# Changing a minibinder against a YbaB/EbfC family protein

A histidine stands among alanines on a helix of the target, a YbaB/EbfC family DNA-binding protein from Microbacterium. Around it stretches a mostly helical site, where nonpolar side chains mix with charged ones.

Target sequence: MDQTAAEEVREALQRIDEQVAQAAAHADEMQLLAAQISELSAEVSSPRGEVSITVDVSGRLTDLRFDDSAFDLTPRELSALVLDAVAEGYRRTSTASVDLAEATLGPQSPTVAHLRDGVEANAPRINRPDEGTIR

The starting minibinder, 76 residues long: MIKEIIKFYYKEDFDPQIEEIIALIELILENPNSEEAKKAAKEVKRQARKIIKEYVKYVGPDSEEVQELIELIKKL

Backbone model:
């Protein structure tokens, strides 16, 4: 190896070191973002407060509460309110996830684009329970 | 879904650096016997190990990129 090639190696290593430091800082931001998103949940109440639910970022129903006024409803009406609240909870946690990623990474980030695409592809349609087969 | 996005983004940041390190190792191996080459090999190995540590955190040790780099370091 001659002096010119050795100098090119040294310059390349310096450039790589800078890019690795930048990528490591970016990876730390990504880990922090993932932790923040993992903690998101939404508490949703029906319009008159008959039902309150909590949905986490995985779409898991983690709390369900009925007010006394819920018992003025038919079972079918109550089921519809629960399903509507769950759908809204999913929309809120999904939107909050994308908003948090955008606030952290910027609106032009490929990560934000991937998250937004995932939210639209996974949007559930939960508002057609089969009335004839409730067990 | 967040873990997969982190892996994707992390690969985007690091794969070019791995390719550049591989190119530097190949350059050293063309004429490995000079004092300049031995010094460059030592510096390149140090940087390569640093990259492997960071890459493995998110992409894992079984990637083709990491395995190729490990094998090339052995030749230095």

All structures and binding outcomes here are computational estimates, and none has been measured. Each mutant is built from and compared with the reference, the best design so far.

## I2M+Y9N+K39W

Binder I2 rests on target A34 and I37. Binder Y9 hydrogen-bonds to target H26 and touches M30, while binder K39 has no steady partner. With these changes, the mutant is likely a far poorer binder than the reference. No reliable pose emerges, so the damage cannot be traced to any one change.

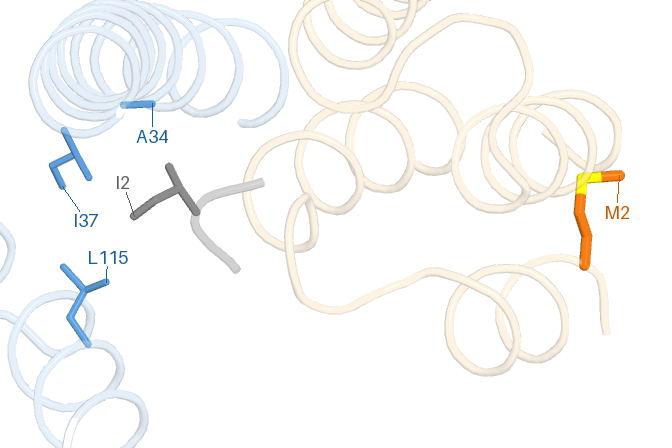
I2M laid onto the reference pose, with the old side chain gray, the new one orange, and target A34, I37 and L115 blue. Dashes in these pictures mark polar contacts in a single prediction; the text follows the consensus of the predictions, so the two can differ.

## I5H+Y9V+K53R

Binder I5 meets target L115, binder Y9 meets target H26 and M30, and binder K53 makes no lasting contact. Once these changes are introduced, the predicted interaction weakens greatly. The pose is uncertain, though a polar histidine and a short valine could each spoil nonpolar packing.

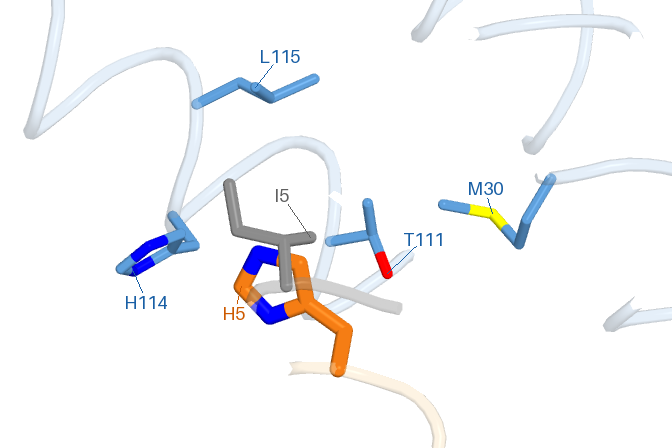
I5H beside target M30, T111, H114 and L115.

## Q17R+S34H+Q47P

Binder Q17 touches target Q19, binder S34 hydrogen-bonds to the target's M1 backbone, and binder Q47 lies against target L13 and I16. By the model's reckoning, this mutant binds more weakly than the reference. It cannot be placed reliably. Proline may disrupt the binder's second helix, but its effect is not isolated.

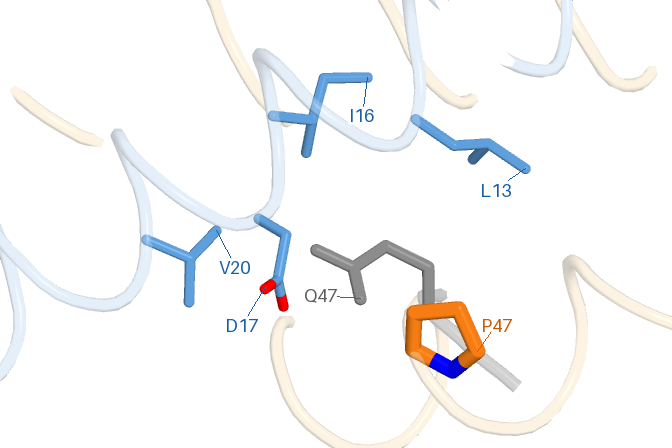
Q47P laid onto the reference pose, near target L13, I16, D17 and V20.

## I21L+E36I+E43L

Binder I21 touches target I16, binder E36 touches target A6, and binder E43 grazes target R10 and L13. This mutant's computed binding is weaker than that of the reference. Binder L21 and L43 keep the old partners, and I36 adds target M1 and Q3. Binder S34 loses its hydrogen bond, which may outweigh the added packing.

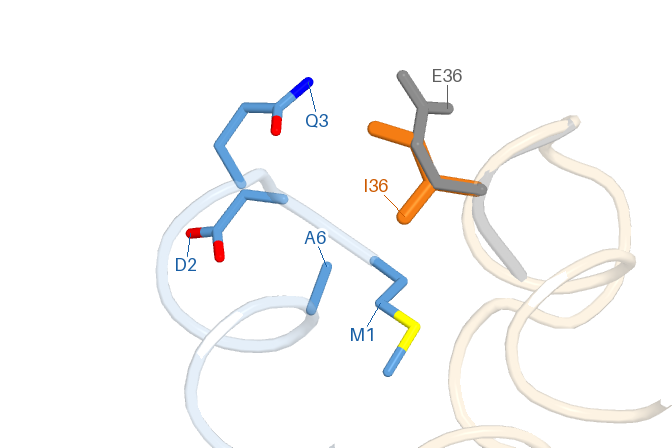
E36I near target M1, D2, Q3 and A6, with the reference laid onto the new pose.

## F14R+I21Y+I51V

Binder F14 covers target V20 and A23. Binder I21 and I51 share target I16, with I51 also reaching V20. The changes likely make a much poorer binder, and no dependable pose results. Adding charge and altering side-chain sizes plausibly spoils the fit to this nonpolar stripe.

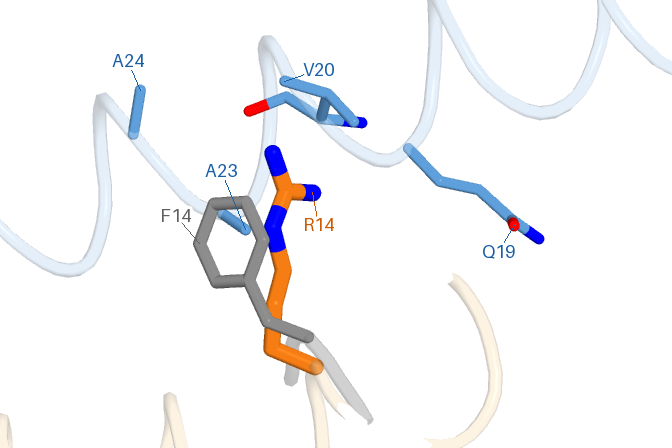
F14R laid onto the reference pose, near target Q19, V20, A23 and A24.

## D13Y

Binder D13, in the first helix, sits against target A23. Once tyrosine is introduced, the modelled interaction strengthens. Binder Y13 contacts target Q19 and H26 and hydrogen-bonds to Q19's side chain and backbone. The ring probably covers surface that a short, charged aspartate cannot. This mutant becomes the reference.

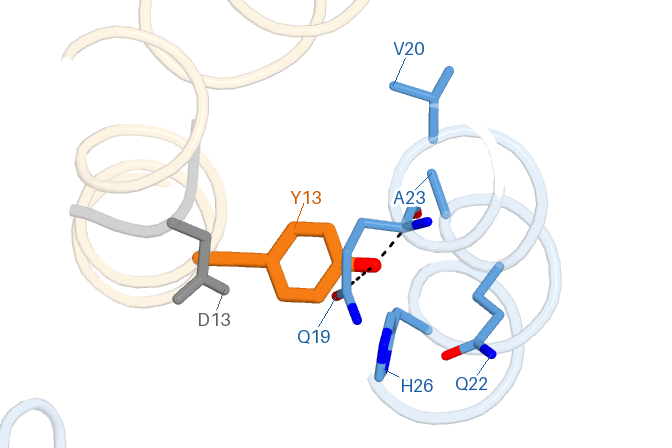
D13Y beside target Q19, V20, Q22, A23 and H26.

## I5H

Binder I5, which leans on target L115, now changes alone. By the model's reckoning, the mutant is a far weaker binder than the reference. There is no trustworthy pose to inspect, but polar histidine presumably makes a poor partner for leucine. This change might suffice to explain the result of I5H+Y9V+K53R.

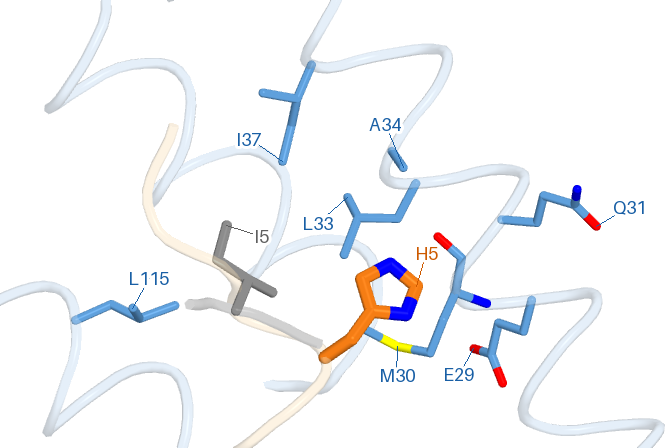
I5H laid onto the reference pose, near target M30, L33, A34, I37 and L115.

## Y10Q+E36L+Q47E

In this reference, binder Y10 touches target H26 and M30 and hydrogen-bonds to the backbone of H26 and A27. Binder E36 hydrogen-bonds to target Q3, and binder Q47 meets target L13, I16 and D17. The mutant's predicted binding is weaker than the reference's.

Binder Q10 only brushes target A27, while binder L36 rests on target M1, D2 and A6. Binder E47 brings a negative charge close to target D17. Repulsion is a plausible cause, though the other changes may contribute.

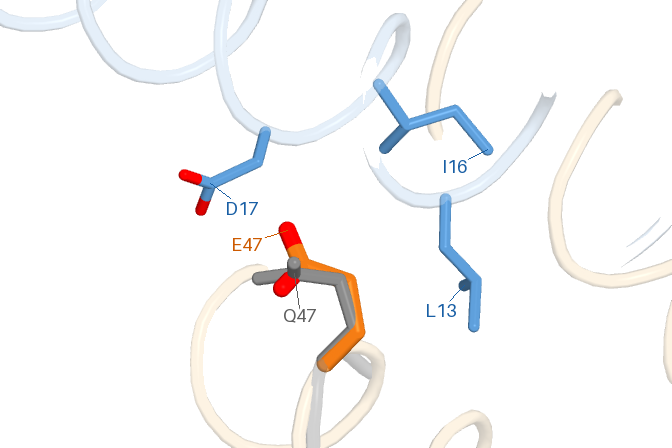
Q47E near target L13, I16 and D17, with the reference laid onto the new pose.

## I2L

Binder I2 contacts target A34, I37 and S38. With leucine there, binding is likely on par with the reference. Binder L2 keeps target A34 and I37, suggesting that either isomer fits. The change is not retained here.

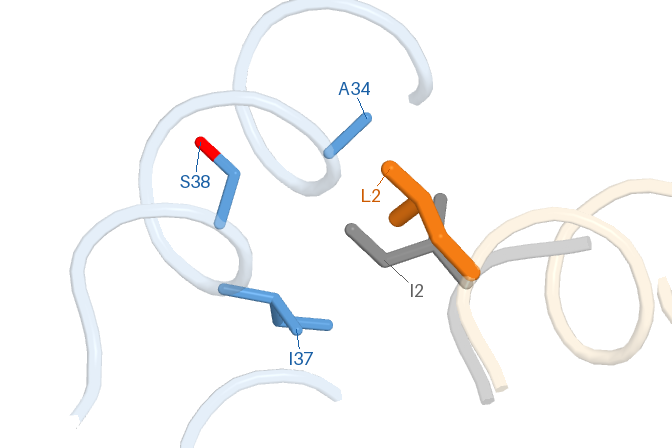
I2L beside target A34, I37 and S38.

## I2L+Y10N+P32R

Binder I2 again starts on target A34, I37 and S38, and binder Y10 on target H26, A27 and M30. Binder P32, in the loop, has no stable contact. Once these changes are introduced, the predicted interaction strengthens greatly.

Binder L2 touches target I37 and S38, binder N10 touches target A27, and binder R32 finds no steady partner. The binder's M1 moves from target S94 onto L115, G118 and V119. This nonpolar packing may explain the gain, despite lost hydrogen bonds from binder Y9 to target H26 and from binder Y13 to the target's Q19 backbone. Since I2L alone is neutral, the benefit probably involves Y10N, P32R or the combination. All three carry forward into the new reference.

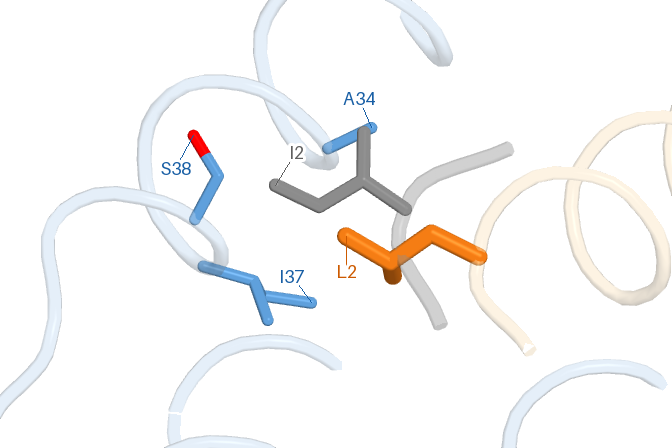
I2L within the triple mutant, beside target A34, I37 and S38.

## L2F

Binder L2 rests on target I37 and S38. The model rates this mutant a far weaker binder than the reference. Binder F2 reaches target L33, A34, I37 and L115, but binder M1 loses target L115, and binder F8 loses target P110 and T111. The bulky ring seems to gain contacts at its neighbors' expense.

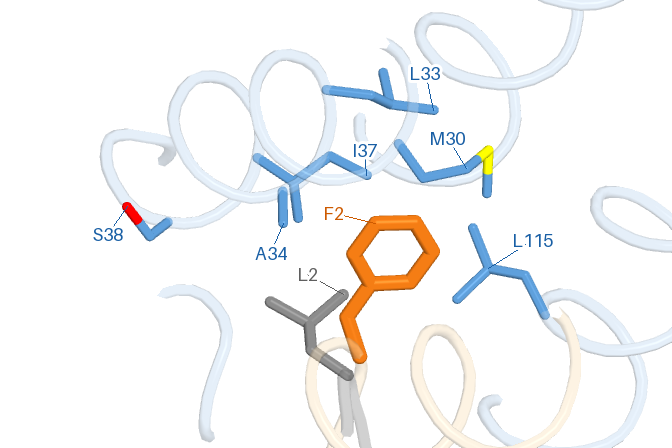
L2F among target M30, L33, A34, I37, S38 and L115.

## M1R+E20Q+E36H

Binder M1 covers target L115, G118 and V119. Binder E20 forms a salt bridge with target R15 and touches I16, while binder E36 meets target Q3 and A6. This mutant's computed binding is far weaker than that of the reference.

Binder R1 has no steady contact, Q20 keeps only target I16, and binder H36 adds target D2. Losing the methionine's packing and losing the salt bridge probably both matter.

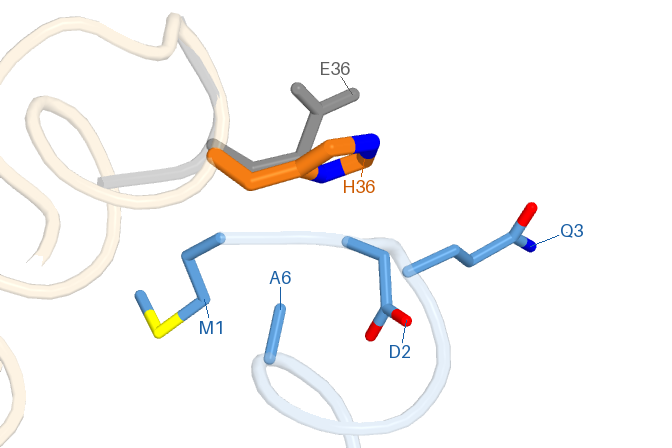
E36H near target M1, D2, Q3 and A6, with the reference laid onto the new pose.

## E43Q

Binder E43 only skims target R10 and L13. Glutamine here likely gives a poorer binder than the reference. It skims the same residues, so local contacts do not explain the result. Longer-range attraction to target R10 may be lost, and elsewhere binder M1 leaves target G118.

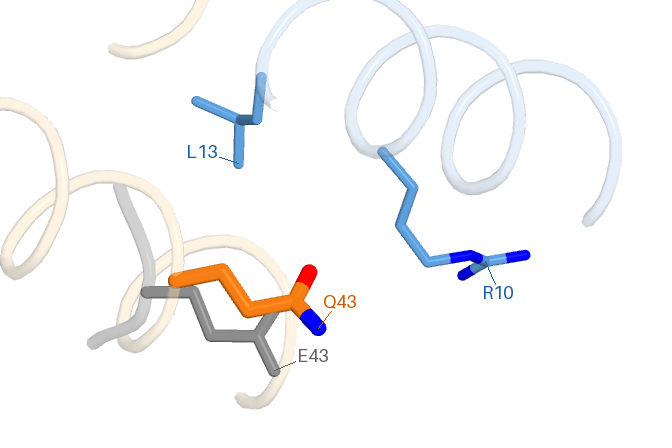
E43Q beside target R10 and L13.

## E20I

Binder E20 pairs with target R15 and lies against I16. Once isoleucine is introduced, the modelled interaction weakens sharply. Binder I20 still touches target I16, but the salt bridge disappears and binder M1 loses target L115. Nonpolar packing apparently cannot replace the charge pair.

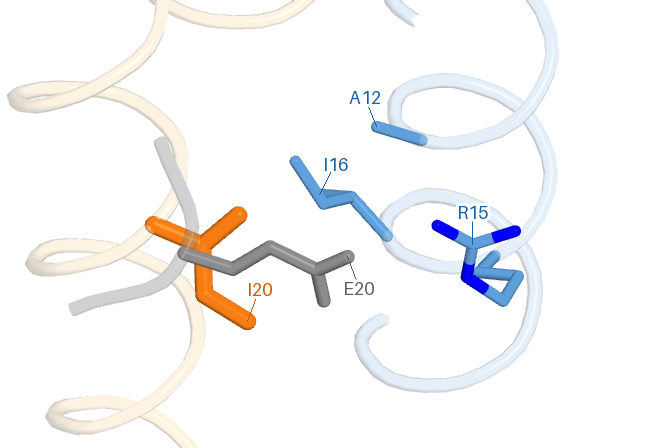
E20I beside target A12, R15 and I16.

## F14A

Binder F14 lies over target A23. By the model's reckoning, the mutant binds far more weakly than the reference. Binder A14 makes no steady contact, and the pose shifts. Binder F8 and E12 gain hydrogen bonds to target T111 and S109, respectively, but binder M1 leaves its patch. The ring probably holds the helices in register by filling space over the target's small alanine.

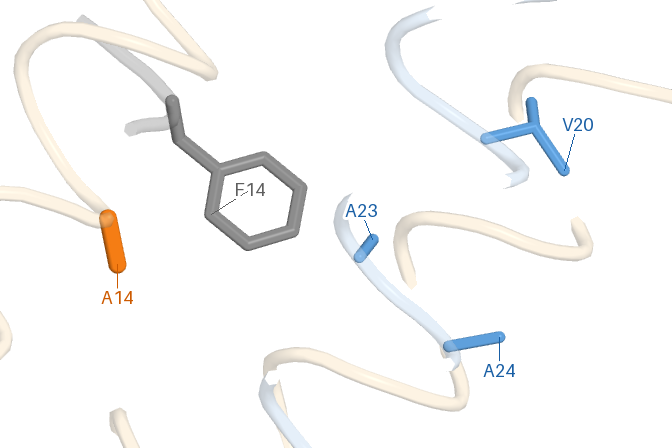
F14A beside target V20, A23 and A24.

## L2K+Y13F+Q47R

Binder L2 touches target I37 and S38, binder Y13 touches target A23 and H26, and binder Q47 touches target L13. This mutant's expected binding is far weaker than the reference's.

Binder K2 hydrogen-bonds to target S38, binder F13 adds target Q22, and binder R47 forms a salt bridge with target D17. However, binder M1 loses target G118 and V119. Lysine's charge may unsettle this nonpolar corner, although no change is isolated.

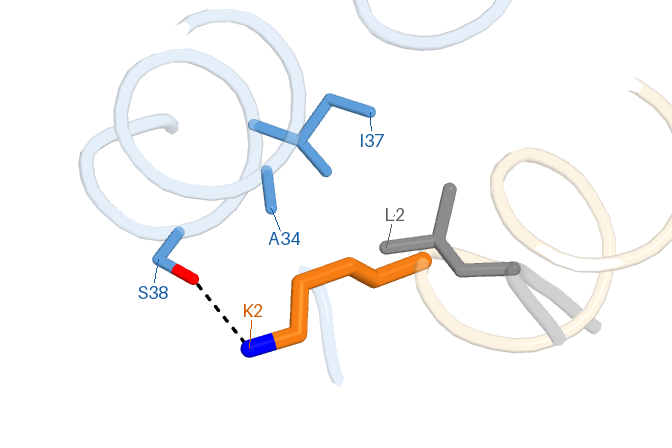
L2K beside target A34, I37 and S38.

## The resulting design

The best design overall carries I2L+Y10N+D13Y+P32R and is predicted, with a confidently modelled interface, to bind far better than the start.

Its sequence: MLKEIIKFYNKEYFDPQIEEIIALIELILENRNSEEAKKAAKEVKRQARKIIKEYVKYVGPDSEEVQELIELIKKL

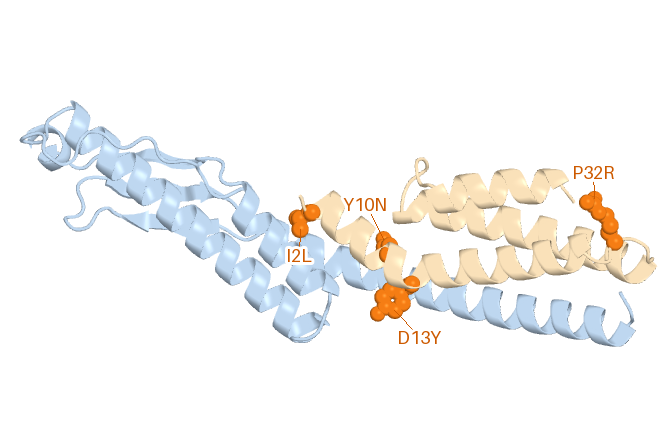
The final complex, with the target pale blue, the binder pale orange, and side chains that differ from the start as orange spheres.

## What this target wants

The predictions favor a long, largely nonpolar face on the binder's first helix. At its tip, they favor methionine at binder position 1, leucine or isoleucine at 2, and isoleucine at 5, together covering the target around I37 and L115. In the middle, they favor tyrosine at 13 and phenylalanine at 14, over target A23. Binder N10 and R32 are supported only in combination, and binder Y9, though well packed, is never changed alone.

Among the charges, the predictions favor glutamate at binder position 20, opposite target R15, and less strongly at 43, near target R10. They disfavor phenylalanine at binder position 2, histidine at 5, alanine at 14, and removing either glutamate's charge. Combined changes also cast doubt on proline or charge at 47. New contacts are best avoided when they come at the cost of the packing around the binder's M1.